# Design review of a nanobody against Stenotrophomonas phosphoglycerate kinase

The target was phosphoglycerate kinase from Stenotrophomonas, possibly a single domain of it.

Target sequence: MGLDMFAGKTRKDVVDNTAVPIMEWRKHPDLHGYMQALYASRSGCKDPMKFNKKPLFLSRQDLEDLRQAVLSGQLPKTEGHFFGESLPEEQHFDLIFIDGACRLIDQGWNVFYDSWW

Starting nanobody, numbered sequentially along the chain: QVQLQESGGGLVMTGGSLRLSCAVSGRISGIQFMAWFRQAPGKEREFVSGMSNLSGRTYSADSVKDRFTISRDKTKNTVYLQMNSLKPEDTAVYYCAAALFFDDDYIELEEAYNYWGQGTQVTVSS

A model of the two together, with the target as the first chain:
């Protein structure tokens, strides 16, 4: 119960059982809110329920944009039932994710974010 | 933010067994992969065995895969290395390590790991 957040890698353009998990987060709703906004801008769908269990593939540019948002403190303050609260220390882990994800993309992987809430 | 503390090392005869423990404290939820490395005198630190916190999948160096088993106890936040059929060439300082990002292509590289324990000595005598 609550927000489950994770990222994975795949050689495919869809997520299936061959995808490899690379990271998960607990109680980082501000990152989730960022991903929701990115999904909404890309799909045109504003209903946050449509993002639940929907993989969001991240390009290298998406990751660089995320890095800038993290470094400038511009992740959206996000709330939800049982989402918890993002802590300032999350910046370090966000930068770890971004660096690793960029390396994976440079090696020819596709990287995605997904959530279950 | 993460602290790792190894224990369980010691002196053991060839053919014997030891179980190493790595107690994990601090921000445990950010750890994606746990591993054991070892460093024999005069040699580089080398990967021994590791486990993904995401999938539970284990990985072991070829030299130990039939003799060493990594496991964890989630309730105690502790990772174990069960070492059986020990040989003198297993003599080393054993280190516990934690990675905040999992990349299965890089698990054998020290650079993949963000936190390290202080090490525990294992000595296997003839």
């Amino acid at each position: 119960m609550g927000l489950d957040m994770f990222a994975g890698k795949t050689r495919k353009d869809v997520v299936d059982n061959t995808a490899v998990p690379i990271m998960e987060w607990r109680k980082h709703p501000d990152l989730h809110g960022y991903m929701q906004a990115l999904y909404a801008s890309r799909s045109g769908c504003k209903d946050p329920m449509k993002f639940n269990k929907k993989p969001l593939f991240l390009s290298r540019q998406d990751l660089e944009d995320l890095r800038q948002a993290v470094l400038s403190g511009q992740l959206p303050k996000t709330e939800g039932h049982f989402f918890g609260e993002s802590l300032p220390e999350e910046q370090h882990f966000d930068l770890i994710f971004i660096d690793g994800a960029c390396r994976l993309i440079d090696q020819g992987w596709n990287v995605f974010y997904d959530s279950w809430w | 933010q993460v602290q790792l503390q190894e224990s369980g090392g010691g002196l053991v005869m060839t053919g014997g067994s030891l179980r190493l423990s790595c107690a994990v404290s601090g921000r445990i939820s950010g750890i994606q992969f746990m591993a054991w490395f070892r460093q024999a005198p005069g040699k580089e630190r080398e990967f021994v065995s590791g486990m993904s916190n995401l999938s539970g999948r284990t990985y072991s160096a070829d030299s130990v895969k039939d003799r060493f088993t990594i496991s964890r106890d989630k309730t105690k936040n502790t990772v174990y290395l069960q070492m059986n059929s020990l040989k003198p060439e297993d003599t080393a300082v054993y280190y516990c390590a934690a990675a905040l990002f999992f990349d299965d292509d890089y698990i054998e590289l020290e650079e993949a790991y963000n936190y390290w324990g202080q090490g525990t000595q294992v000595t296997v005598s003839s």

All structures and binding effects here were computed, and would need confirming by experiment.

## CDR3 along the target's helices

The first candidate, L100K, seemed highly unfavorable to predicted binding when placed in the starting design. The binder's L100, in CDR3, had rested against the target's helical residues F93 and I96, and with lysine no reliable complex could be modelled. Burying a charge against these nonpolar side chains was probably too costly. The starting design remained the current lead.

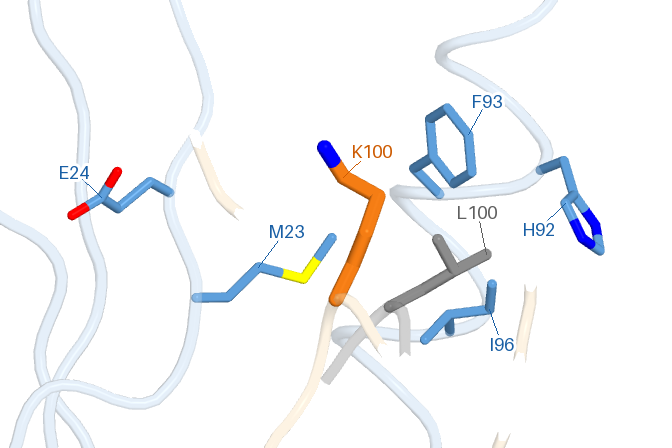
L100K near target residues H92, F93 and I96, with the old side chain in gray, the new one in orange and the target's residues in blue. Only one of the repeated predictions is pictured each time, with dashes for its possible hydrogen bonds; the discussion ignores those that don't recur across predictions.

Next came D105E in CDR3, and the computed verdict was neutral. The aspartate had only grazed the target's K9, Q107 and W109, and the glutamate was similarly loose against R11, Q107 and W109. Neither acid appeared to find a firm partner, and the edit was not kept.

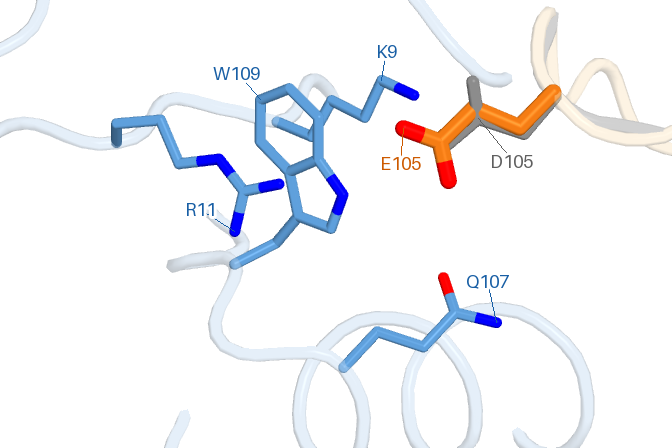
D105E with target residues K9, R11, Q107 and W109.

Against the target, the form combining F101V, N114W and Y115L in CDR3 was predicted to perform far worse than the current lead. It gave no dependable bound structure. The binder's F101 had nestled among the target's I22, F97, G100 and L104, whereas N114 and Y115 merely brushed target residues I96 and H92, respectively. Losing the large ring at 101 was a plausible cause, though the edits were not separated.

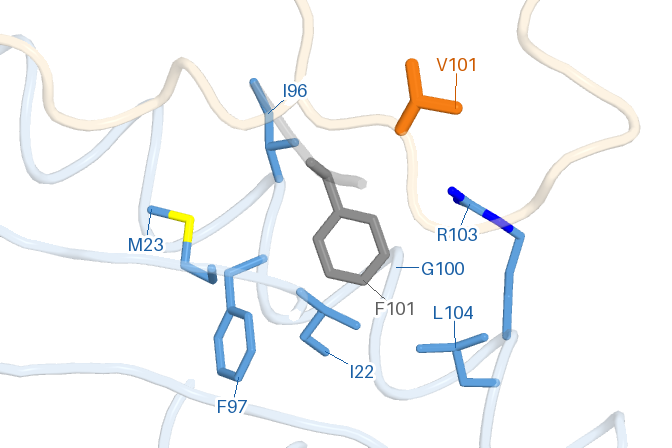
F101V with target residues I22, F97, G100 and L104.

## The target strand and the helix at R103

Introducing Q32K in CDR1 brought a decline in predicted binding. The glutamine had leaned on the target's M23 and hydrogen-bonded to the backbone of E24. Lysine kept both interactions and added packing with E24, while the binder's R27 gained packing and a salt bridge with the target's E89. These contacts did not explain the decline, and the edit was dropped.

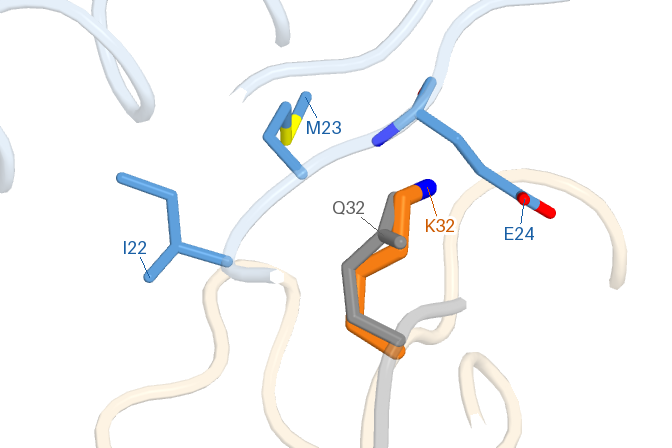
Q32K with target residues I22, M23 and E24.

Placed together in the current lead, Q32N, F101L and Y106I appeared unfavorable to modelled binding. The binder's N32 stayed against the target's M23, but its hydrogen bond moved from the backbone of E24 to that of I22. L101 retained target residues I22, F97 and G100, trading L104 for M23. I106 only skimmed the target's R103, giving up tyrosine's packing with R103 and Q107 and its hydrogen bond to Q107. Although the binder's F102 gained the target's V20, the smaller side chains may together have fitted less well.

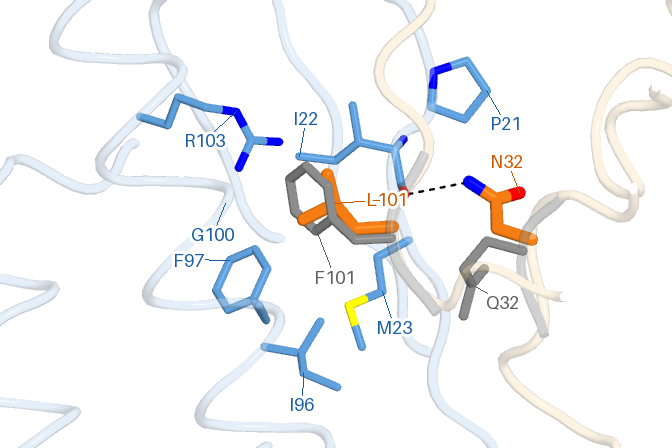
F101L and Q32N with target residues I22, M23, F97 and G100.

For S55N, F102Y and Y106G together, the predicted verdict was a gain, and this candidate became the current lead. In CDR2, S55 had lacked a stable partner, whereas N55 met the target's P21. Y102 also reached P21, while preserving phenylalanine's packing and backbone-to-backbone hydrogen bond with the target's I22. G106 lost the tyrosine's contacts with target residues R103 and Q107. Better coverage of the proline ring may have outweighed that loss, but no single edit could be credited.

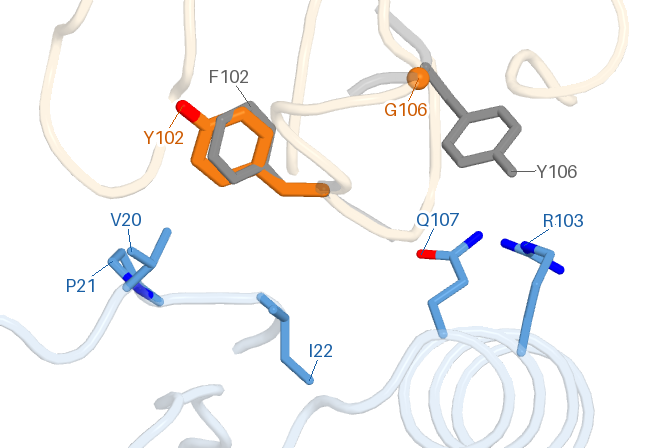
F102Y and Y106G with target residues P21, I22, R103 and Q107.

The form carrying L54N, D103Y and Y115D performed far worse than the current lead in the predictions. The binder's L54 had spanned the target strand from P21 to E24, but N54 only grazed P21. Y103 exchanged a salt bridge with the target's K9 for packing against G100 and R103, and D115 lost a faint contact with the target's H92.

Elsewhere, binder residues Q32, N55 and D105 lost their links to the target's E24 backbone, P21 and K9, respectively. New packing by the binder's F101, Y102 and N114 evidently did not compensate. Both a loosened hold on the strand and the lost charge pairs could have contributed.

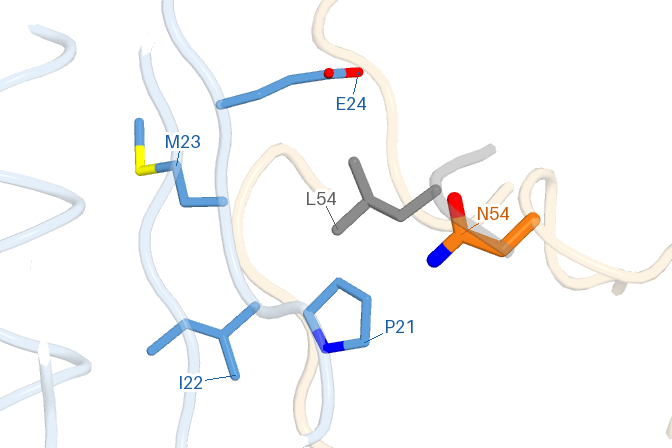
L54N with target residues P21, I22, M23 and E24.

## The middle of CDR3

Introducing D105E, this time in the updated lead, gave an improvement in predicted binding, and it was carried forward. Here D105 had formed a salt bridge with the target's K9, whereas E105 made only glancing contact with K9 and W109. The contacts therefore did not account for the gain. The same edit had been neutral earlier, so its effect depended on the surrounding sequence.

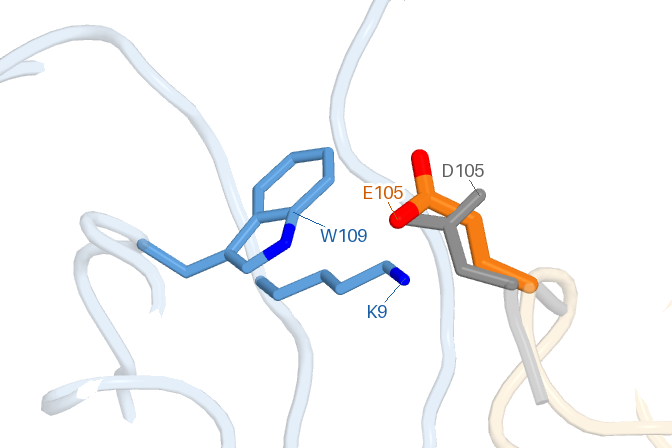
D105E with target residues K9 and W109.

Y102W seemed unfavorable to computed binding in the current lead. Tryptophan kept tyrosine's packing with the target's P21 and I22, preserved the backbone hydrogen bond to I22, and also reached V20. The larger ring may have been harder to accommodate beside the strand, although no lost contact showed this. Tyrosine stayed.

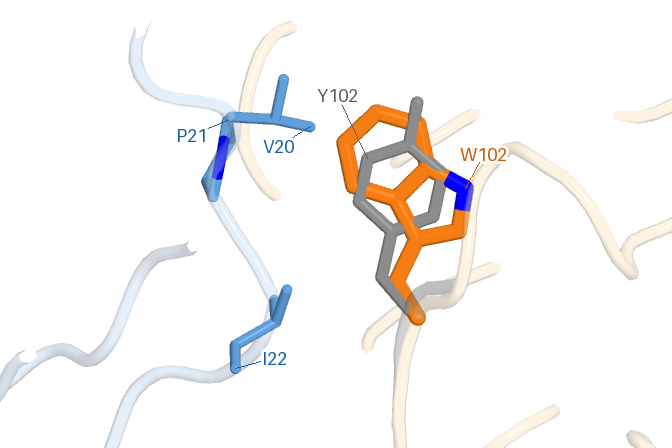
Y102W with target residues V20, P21 and I22.

On Y102E, the computed verdict was a large loss. Where tyrosine had covered the target's P21 and I22, the glutamate candidate could not be placed with any certainty. Like the tryptophan result, this suggested a selective site, whose nonpolar surface suited a medium-sized ring and offered little to an acid.

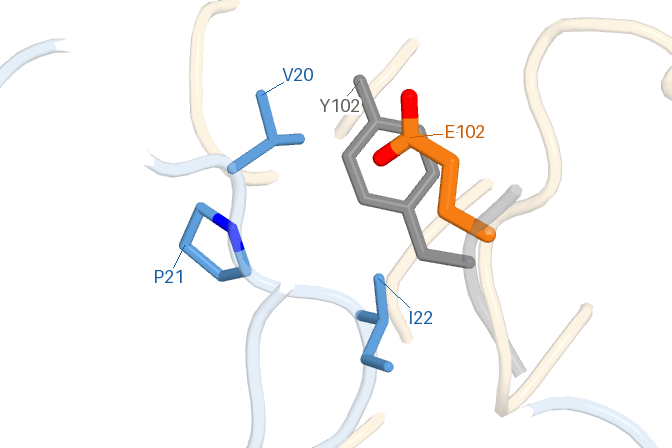
Y102E with target residues V20, P21 and I22.

The G106R form was predicted to perform better against the target than the current lead, and replaced it. Glycine had made no lasting contact, whereas arginine lay against the target's R103, despite both being positive. The binder's D103 also gained a salt bridge with R103. Arginines can stack through their flat guanidinium groups, and the nearby acid may have offset their repulsion.

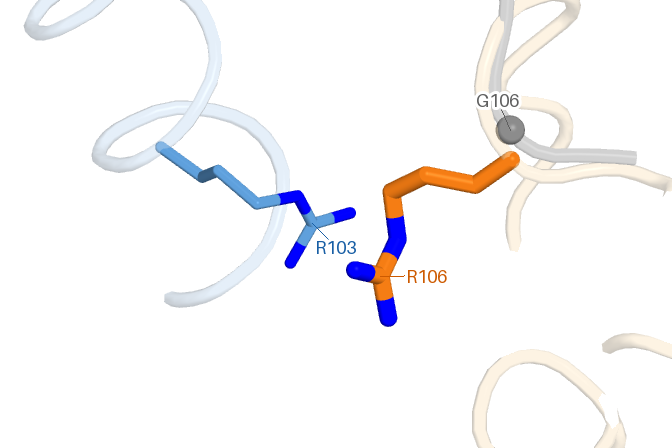
G106R with target residue R103.

## The strand's flanks and the charged patches

Introducing N55R produced a steep decline in modelled binding, and asparagine was retained. Arginine preserved the contact with the target's P21 and added a hydrogen bond to the backbone of A19. However, the neighboring binder residue L54 came away from the target's I22 and M23. The longer side chain may have won its polar contact at the expense of more valuable hydrophobic packing.

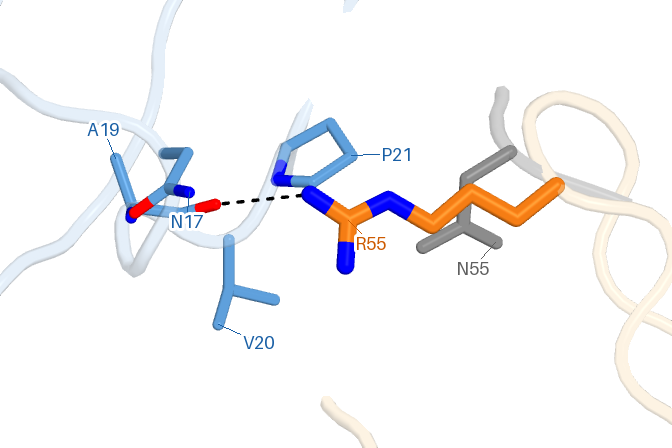
N55R with target residues N17, A19, V20 and P21.

Together, Q32A, E105D and A112V appeared inconsequential for predicted binding, so the current lead stood. A32 gave up glutamine's contacts with the target's M23 and E24 and only brushed I22, while the binder's F101 picked up M23. D105 lost glutamate's faint contacts with the target's Q107 and W109, and neither residue at 112 engaged the target consistently. Glutamine's hydrogen bond thus looked dispensable, unless opposing effects had cancelled.

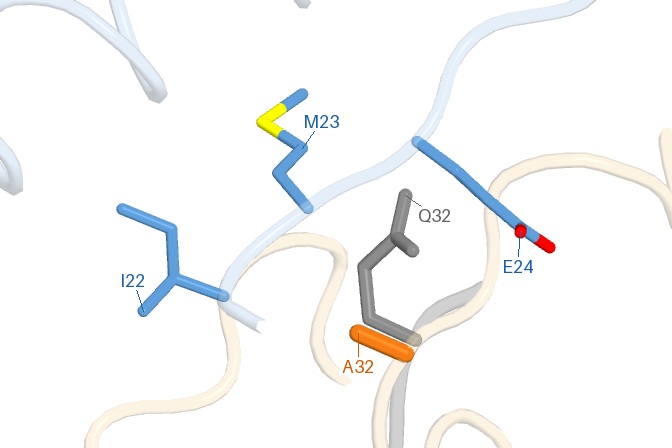
Q32A with target residues I22, M23 and E24.

R27K, D103N and E105H were assessed together, and the predicted verdict was a heavy loss. In CDR1, R27 had formed salt bridges with the target's E89 and E90 and rested on F93. Lysine kept E90 and F93 but lost E89. Uncharged N103 replaced the salt bridge to the target's R103 with light contacts, and H105, like the glutamate before it, hardly engaged the target. Weaker charge pairing was a likely cause, though each edit's share remained unknown.

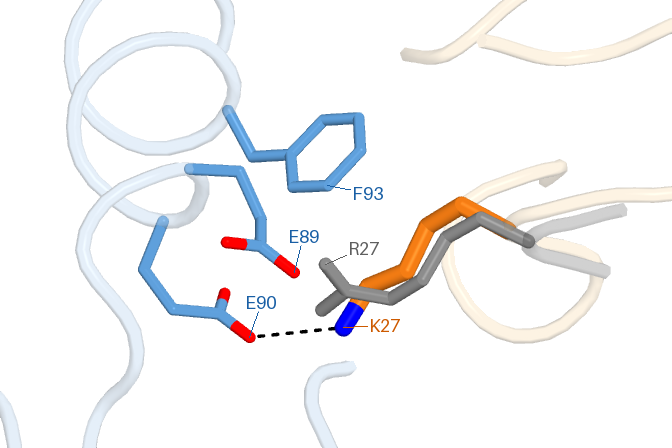
R27K with target residues E89, E90 and F93.

The Y102R form was computed to perform worse than the current lead. Arginine maintained the packing and backbone hydrogen bond with the target's I22 but lost P21. The binder's Q32 also let go of target residues M23 and E24, and L54 lost I22. Binder residues F101 and N114 gained the target's M23 and I96, respectively, apparently too little to offset the poorer fit along the strand.

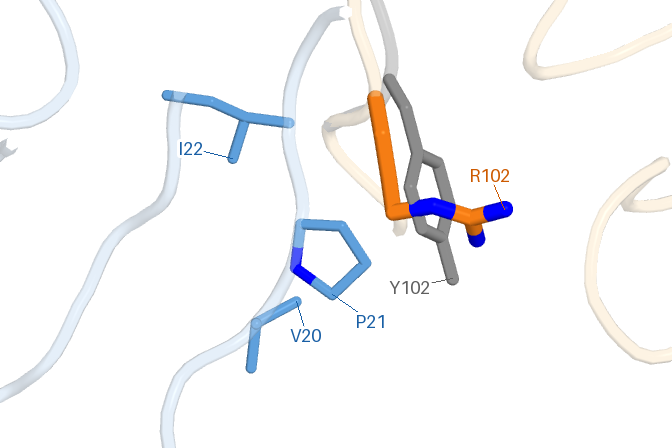
Y102R with target residues V20, P21 and I22.

## The interface as a whole

The best design carried S55N, F102Y, D105E and Y106R, the last reached by way of glycine. It was predicted to bind far better than the start, and its interface was modelled with confidence.

Final sequence: QVQLQESGGGLVMTGGSLRLSCAVSGRISGIQFMAWFRQAPGKEREFVSGMSNLNGRTYSADSVKDRFTISRDKTKNTVYLQMNSLKPEDTAVYYCAAALFYDDERIELEEAYNYWGQGTQVTVSS

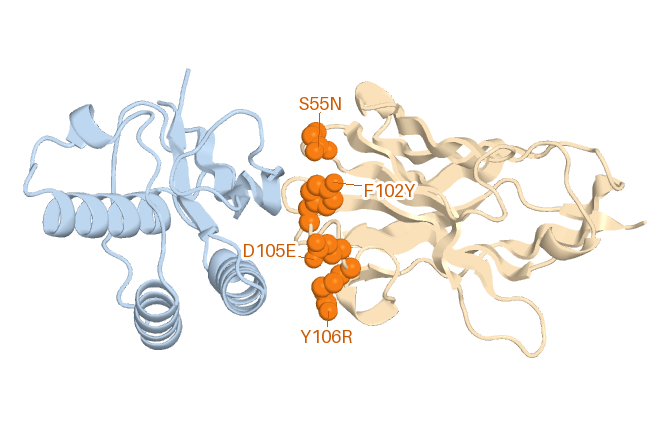
The whole final complex, with the target in pale blue, the binder in pale orange and side chains that differ from the start as orange spheres.

The predictions favored a hydrophobic center: the binder's L100 against the target's F93 and I96, F101 among target residues I22, F97, G100 and L104, and L54 along the target strand from P21 to E24. Of these binder residues, only L100 was edited alone. At binder position 102, whose backbone paired with the target's I22, tyrosine outperformed tryptophan, arginine and especially glutamate. At 55, asparagine did far better than arginine.

Around that center, the favored binder placed R27 against the target's E89 and E90, D103 against its R103, and the untested D104 against its K9. Arginine beat glycine at binder position 106, while glutamate's advantage at 105 depended on context.

The predictions argued against lysine at binder positions 32 and 100, and against charge or extra bulk at 102. Combinations that shrank F101, made L54 polar or removed the acid at 103 also fared badly. Added contacts alone were a poor guide, and the favored designs preserved the packing on both the target's strand and its helices.